Engineer: The target is an archaeal CSD domain-containing protein: MEGTVKWFSRDKGYGFIEGEDGKDYFVHNSALDGTFLREGDKVSFEPTETDKGVQAQNVTLLQKGSEIGTEETEASEESTEESETKEDSEEF
The starting minibinder is: QLLMRMKRRLSNYARQMKIYINLATEIVERKLAKGPTMELISIRVGLYEMREENIEMMRKLKKGEVTKIIVRDARMMANGLKKTHRKVSQ

Modelled complex:
């Protein structure tokens, strides 16, 4: 099944994927082949029962979220010009 | 100071995480008792992992080890938990 990474913590090695069925699935980095996920990544995965519960397994990165809207090979080349990153200070 | 603002932000995210973890877990367990689904079982796994992270984050905040906590990850998890709670509440 395909899905989109809702969020993933590289430090903690887990996150959630929203499947194409609109449901949320937990993913642990043990299901990744040395690949790390980030929010917005498009992935292929299989919801599988484990001794901890149902988790996304056999996760394969289909498309990086940073490449949505632009086709990019593994060599990253970001065009970051014109409207710079807004400095939206979070004052709380 | 900048460090005090970061500590305050992290404390807020840690408290937000705790609130939504507790709320979402309660709802998930109730719904599981009525009829288990793969999604609910998977969400419960994630809530358990995030609860352990929340405990560790609060421990680090108590000890003043705020520089060992990545603010971006804390914000991402707190926002994700809020979304998870809203989803399971439906």
């Amino acid at each position: 099944m395909e899905g989109t990474v809702k969020w993933f913590s590289r430090d903690k090695g887990y996150g959630f994927i929203e499947g194409e069925d609109g449901k949320d699935y937990f993913v642990h980095n043990s299901a990744l082949d040395g690949t790390f996920l980030r929010e917005g990544d498009k992935v292929s995965f299989e919801p599988t029962e484990t001794d901890k519960g149902v988790q996304a397994q056999n996760v394969t990165l289909l498309q990086k979220g940073s490449e949505i809207g632009t086709e990019e090979t593994e060599a990253s080349e970001e065009s970051t010009e014109e409207s710079e990153t807004k400095e939206d200070s979070e004052e709380f | 100071q900048l460090l005090m603002r970061m500590k305050r932000r992290l404390s807020n995210y840690a408290r937000q995480m705790k609130i939504y973890i507790n709320l979402a877990t309660e709802i998930v367990e109730r719904k599981l008792a009525k009829g288990p689904t793969m999604e609910l079982i998977s969400i419960r796994v994630g809530l358990y992992e995030m609860r352990e992270e929340n405990i560790e984050m609060m421990r680090k905040l108590k000890k003043g080890e705020v520089t060992k906590i990545i603010v971006r990850d804390a914000r991402m998890m707190a926002n994700g938990l809020k979304k998870t709670h809203r989803k399971v509440s439906q």

Analyst: Every structure and binding outcome here is computed, and none is measured.

Engineer: Is the binder's I41→K variant worse at binding than the starting design?

Analyst: No, it's predicted to be better. On helix 2, isoleucine rests against the target's G53 and V54. Lysine gives up G53, keeps V54 and forms a salt bridge with the target's E49. Its long stem and charged tip probably suit a spot where a nonpolar residue lies near an acid. This variant becomes the working design.

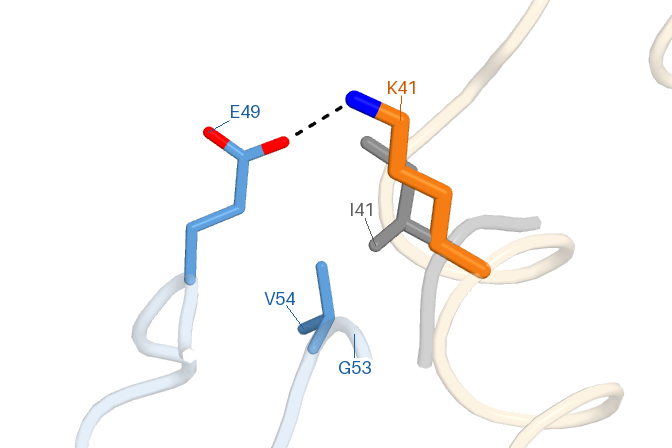
I41→K is shown with the old side chain in gray, the new one in orange, and target residues E49, G53 and V54 in blue. In every panel, a dashed line is a polar contact in that particular model; some don't hold up in repeat predictions, and the text doesn't count them.

Engineer: Does K87→E reduce the binder's affinity for the target?

Analyst: Yes, it reduces the predicted affinity. This helix 3 lysine forms a salt bridge with target D24 and a hydrogen bond to the backbone of target G22. Glutamate pairs with target K6 instead, but loses both links and puts a negative charge near D24, apparently a poor exchange. K87 stays.

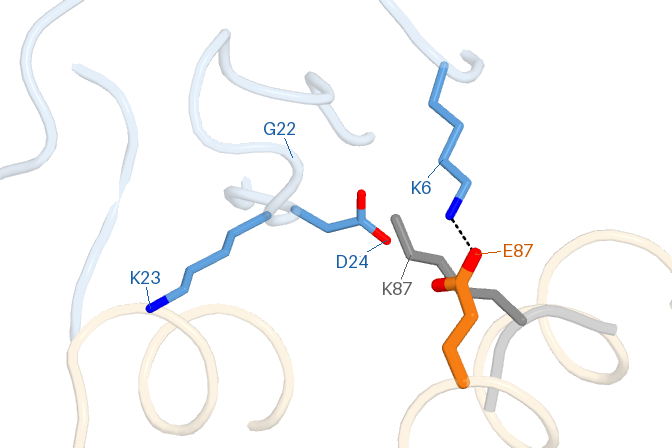
K87→E is shown with target residues K6, G22, K23 and D24.

Engineer: Verdict on E49→I in the binder?

Analyst: Detrimental, by prediction. Both side chains lie against the target's Y14 and F26 from helix 2, so the contacts don't explain the loss. Aromatic neighbors evidently don't guarantee that a more hydrophobic residue helps. The binder keeps E49.

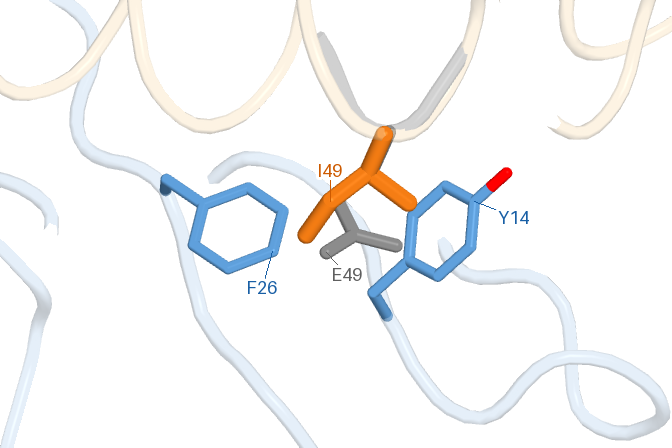
E49→I appears beside target Y14 and F26, with the old binder laid onto the new pose.

Engineer: True or false: compared with the working design, S42→T changes binding very little.

Analyst: False; predicted binding deteriorates sharply. This helix 2 serine nestles against target Y25 and V54 and hydrogen-bonds to the backbone of target F26 and V54. Threonine keeps a hydroxyl but adds a methyl group, which may be awkward so close to the target's strands. The variant has no reliable pose to check that against, and S42 stays.

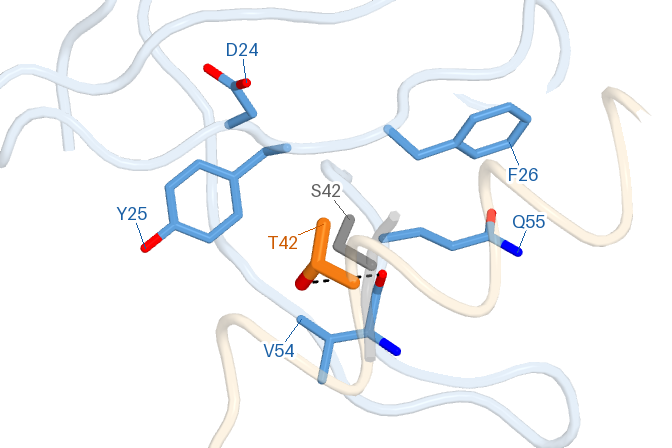
S42→T is shown with target residues D24, Y25, F26, V54 and Q55.

Engineer: Does binding get worse or better with E39→Q?

Analyst: Worse, the prediction suggests. The helix 2 glutamate touches target K23 and hydrogen-bonds to the backbone of target D24, despite that residue's like charge. Glutamine keeps only the K23 contact, and the binder shifts, bringing its M76 against target W7. The lost hydrogen bond may matter more than the relief from repulsion. E39 is retained.

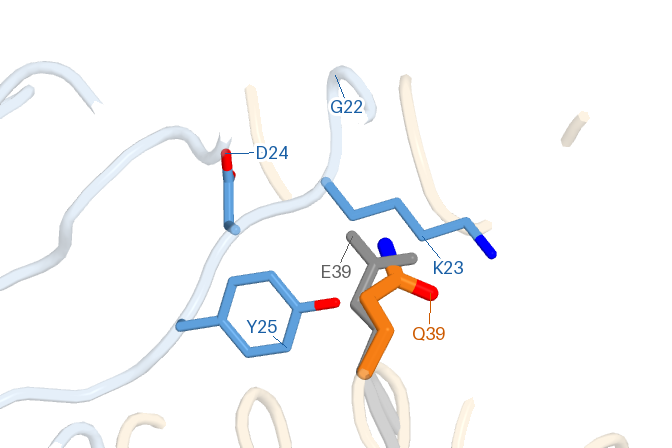
E39→Q is shown with target residues G22, K23, D24 and Y25.

Engineer: Is the S42→P variant worse at binding than the working design?

Analyst: Yes, it's predicted to be far worse. Proline has no hydroxyl to replace serine's bonds to the target backbone, and it tends to disrupt helices. Either could contribute, though the variant can't be placed on the target with confidence. The mutation is dropped.

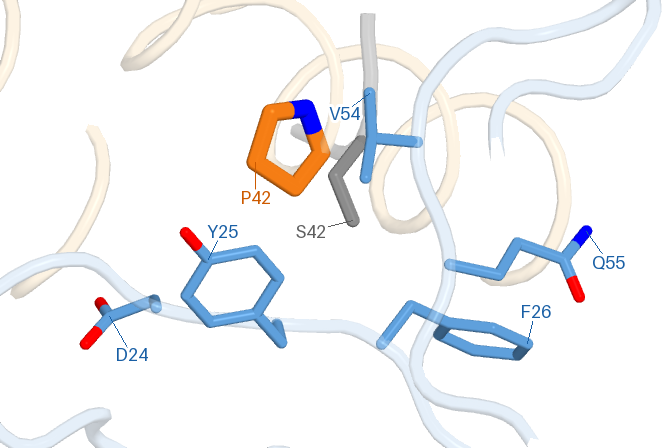
S42→P is shown with target residues D24, Y25, F26, V54 and Q55.

Engineer: Does G80→L reduce affinity?

Analyst: No, it leaves computed affinity about where it is. Glycine on helix 3 only grazes target W7, while leucine leans on it. The pose shifts, with binder R72 and D73 gaining salt bridges to target D11 and K12, respectively, but binder M50 loses its contact with W7. The gains and losses may cancel, and G80 stays.

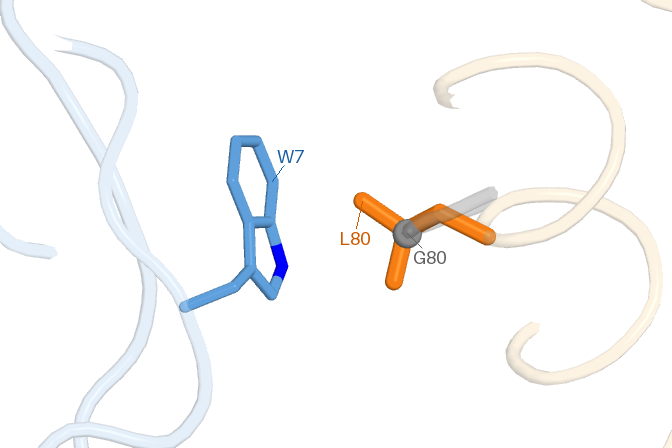
G80→L is shown beside target residue W7.

Engineer: Verdict on S42→W?

Analyst: Strongly detrimental in the prediction. No dependable pose emerges, but a bulky indole seems unlikely to fit where serine meets target Y25 and V54, and the bonding hydroxyl is gone too. The working design is unchanged.

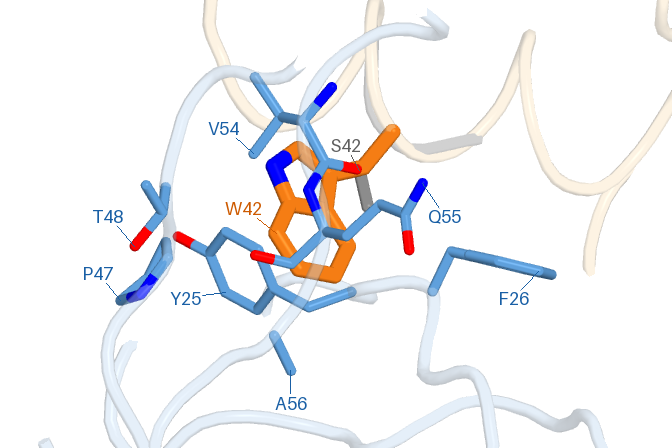
The S42→W variant is laid onto the earlier pose, with target Y25, F26, P47, T48, V54, Q55 and A56.

Engineer: True or false: D73→E changes binding very little.

Analyst: True, as modelled. Aspartate on helix 3 hydrogen-bonds to target S9 and sits near the like charge of target D11. The longer glutamate keeps that bond and lies against both residues. Either acid seems to serve, so D73 remains.

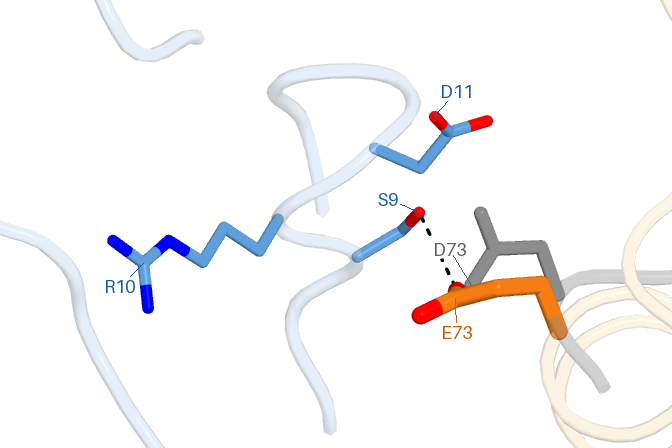
D73→E is shown with target residues S9, R10 and D11.

Engineer: Can you tell me whether binding gets worse or better with Q1→S?

Analyst: Better, according to the prediction. Neither residue holds a steady contact with the target from the binder's N-terminal loop. The pose shifts, bringing binder I70 against target D11 and binder M76 against target W7. Any benefit is presumably indirect, and the contacts don't show how serine causes it. The working design now carries Q1→S/I41→K.

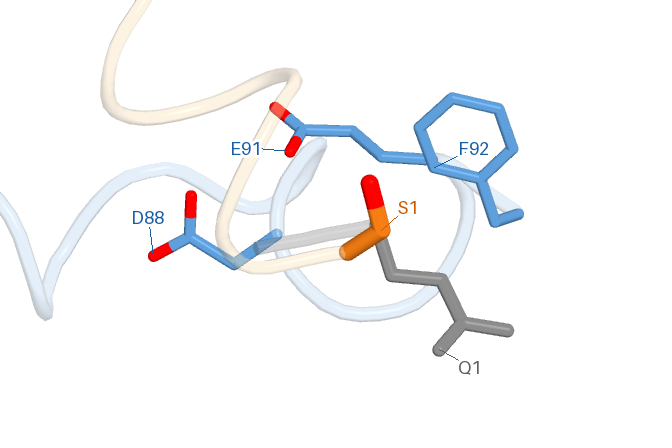
Q1→S appears with target D88, E91 and F92, with the old binder laid onto the new pose.

Engineer: Is the M4→H variant worse at binding than that design?

Analyst: Yes, it's expected to be worse. This helix 1 position has no lasting target contact before or after. Elsewhere, binder E53 trades its salt bridge with target K12 for a hydrogen bond to target Y14, binder D73 loses its bond to target S9, and binder M76 leaves target W7. Histidine might disturb how the helices sit together. M4 stays.

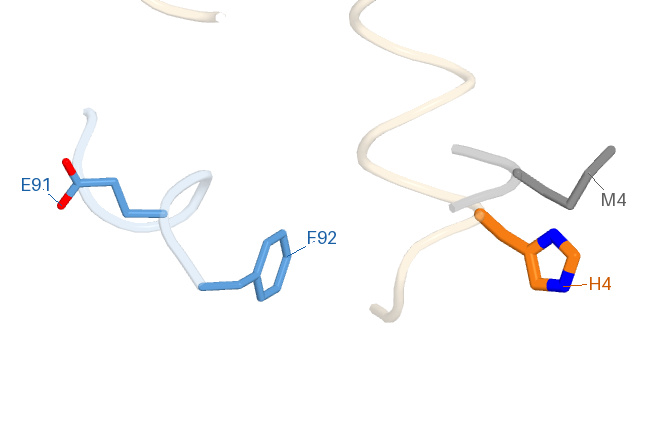
M4→H is shown with target residues E91 and F92.

Engineer: Does R75→Y reduce affinity for the target?

Analyst: Yes, modelled affinity falls. Neither arginine nor tyrosine consistently reaches the target from this helix 3 position, so the contacts offer no explanation. R75 is kept.

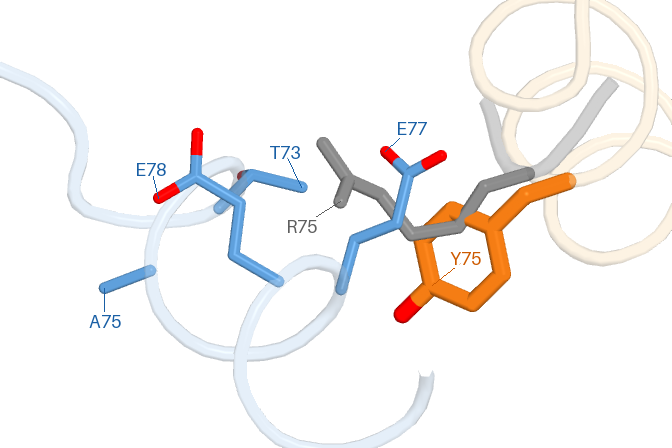
R75→Y is shown with target residues T73, A75, E77 and E78.

Engineer: Verdict on E53→S?

Analyst: Beneficial, with a large predicted gain. The helix 2 glutamate lies against target K12 and forms a salt bridge with it. Serine gives up the charge pair, still touches K12 and hydrogen-bonds to target Y14. Binder M76 also gains contact with target S9, and binder I69 replaces I70 against target D11. A short polar side chain may let this region settle more snugly. The working design becomes Q1→S/I41→K/E53→S.

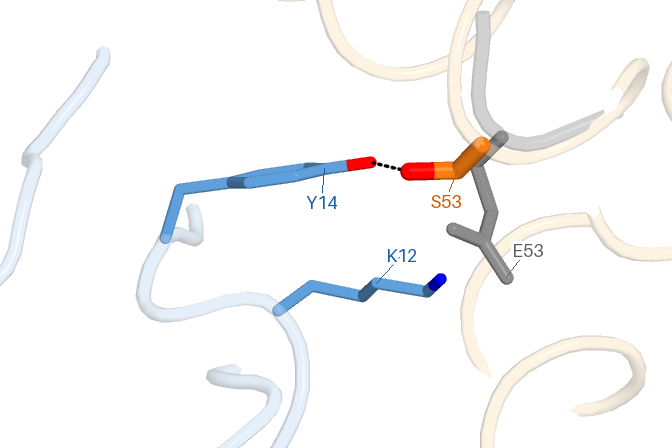
E53→S is shown with target residues K12 and Y14.

Engineer: True or false: compared with that design, G80→I changes binding very little.

Analyst: False; computed binding deteriorates. Isoleucine reaches target W7 and F16, where glycine hardly meets the surface. Binder M50 moves from W7 to F16, and binder M76 loses target F8 and S9. As with leucine, added bulk appears to displace existing contacts, here at a net cost. G80 stays.

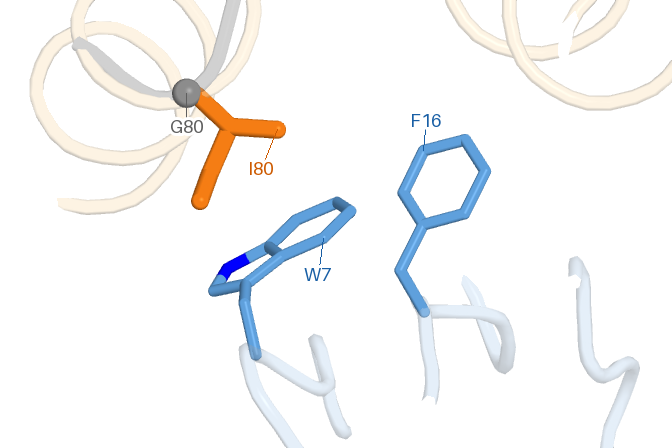
G80→I appears beside target W7 and F16, with the old binder laid onto the new pose.

Engineer: Does binding get worse or better with I43→F?

Analyst: Much worse, by prediction. Isoleucine on helix 2 only brushes target F16 and D24. Phenylalanine presses against F16, and the neighborhood rearranges: binder T84 bonds to target D24, binder K87 pairs with target E18 but nears the positive target K6, and binder E39 loses its bond to the D24 backbone. That disturbance may outweigh the aromatic contact. I43 is retained.

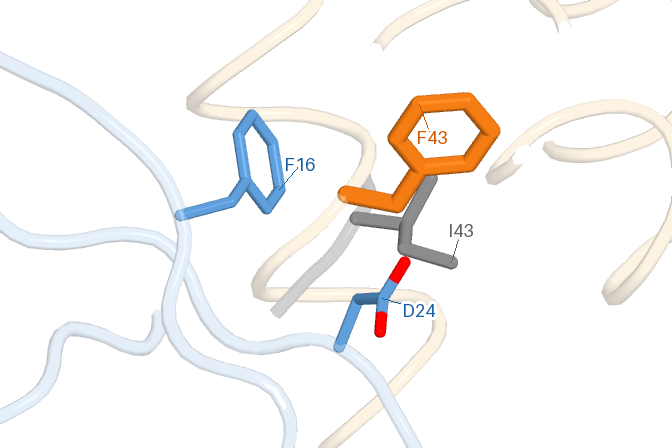
I43→F is shown with target residues F16 and D24.

Engineer: Is the S42→M variant worse at binding than the working design?

Analyst: Yes, far worse in the prediction, and its placement is uncertain. Methionine is flexible, but it probably needs more room than serine and cannot reproduce the hydroxyl's bonds to target F26 and V54. S42 stays.

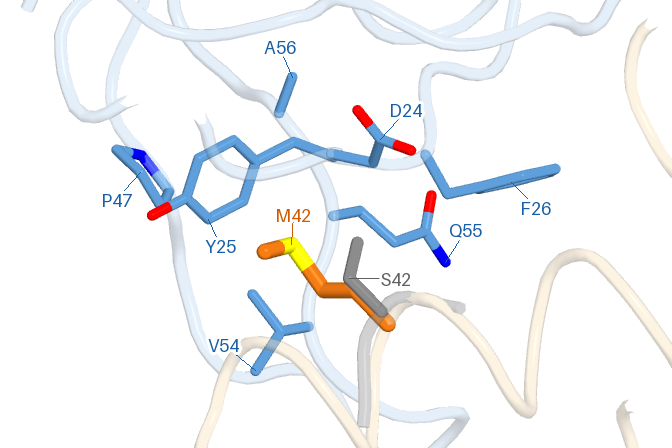
The S42→M variant is laid onto the earlier pose, with target D24, Y25, F26, P47, V54, Q55 and A56.

Engineer: Does I43→S reduce affinity?

Analyst: Yes, it greatly reduces the expected affinity. Serine still skims target F16 but no longer D24. The binder shifts, its K87 stops resting against target D24, and its K60 approaches the like charge of target K12. Given the phenylalanine trial, isoleucine may be a nonpolar spacer of suitable size, despite its faint contacts. It stays.

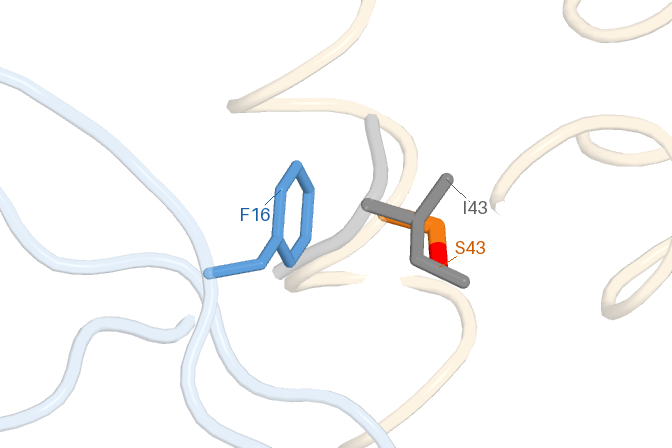
I43→S appears beside target F16, with the old binder laid onto the new pose.

Engineer: Verdict on V45→Q?

Analyst: Detrimental, as computed. Valine on helix 2 sits against target F26 and G53. Glutamine keeps F26 but swaps G53 for target K52, and binder K60 again nears target K12. A compact nonpolar side chain probably suits this patch better than a long polar one. V45 remains.

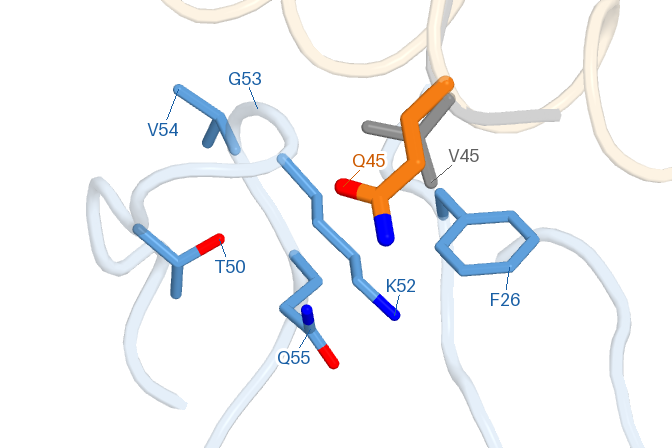
V45→Q appears with target F26, T50, K52, G53, V54 and Q55, with the old binder laid onto the new pose.

Engineer: True or false: on the present working design, S42→T changes binding very little.

Analyst: False; predicted binding again deteriorates sharply. This time threonine has a pose, and it keeps serine's contacts with target Y25 and V54 and the bonds to the F26 and V54 backbone. The binder shifts, however, and its I69 leaves target D11. The contacts don't account for so large a loss, though the extra methyl may strain a tight fit. S42 is kept.

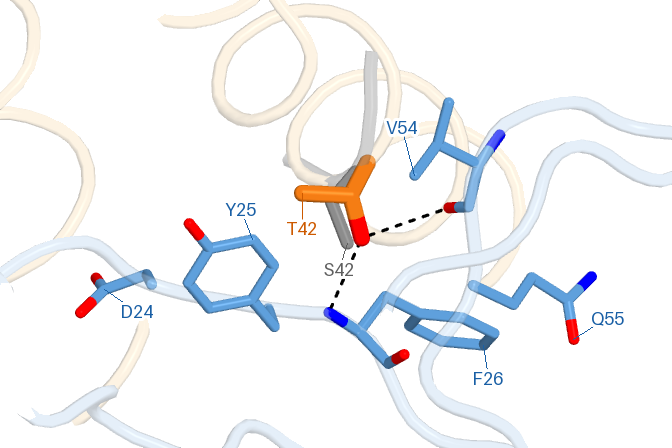
S42→T appears with target D24, Y25, F26, V54 and Q55, with the old binder laid onto the new pose.

Engineer: Which design is best overall?

Analyst: The one carrying Q1→S/I41→K/E53→S, which is predicted to bind far better than the start. Its sequence is: SLLMRMKRRLSNYARQMKIYINLATEIVERKLAKGPTMELKSIRVGLYEMRESNIEMMRKLKKGEVTKIIVRDARMMANGLKKTHRKVSQ

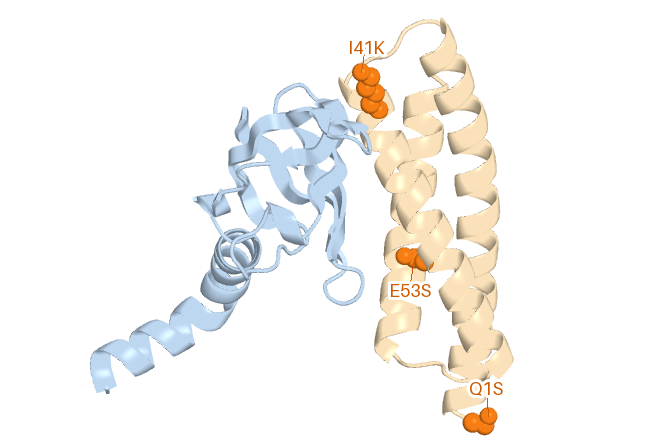
The final complex shows the target in pale blue, the binder in pale orange, and the side chains changed by Q1→S/I41→K/E53→S as orange spheres.

Engineer: What does this target want from a binder?

Analyst: The predictions favor helix 2 lying closely along the target's strands, with serine at 42 bonding to the backbone of target F26 and V54. Every replacement tried there fares far worse, even threonine. Around it, they favor lysine at 41 to pair with target E49, glutamate at 39 to bond to the target D24 backbone, and the branched nonpolar I43 and V45. Farther along the binder, glutamate is preferred to isoleucine at 49, and a small hydroxyl side chain at 53 suits target Y14.

On helix 3, they favor lysine at 87 beside target D24 and accept either acid at 73 for the bond to target S9. Binder M50, M76 and M77 cover the aromatic patch around target W7, and binder M38 meets target P47 and V54, though no trial varies these methionines.

The predictions argue against anything larger than serine at 42, an aromatic or small polar residue at 43, a long polar one at 45, and a negative charge at 87. Bulk at 80 adds contacts without a predicted gain. Away from the interface, the binder does better with S1, M4 and R75 than with the alternatives tried, so a position without steady target contact isn't necessarily free to change.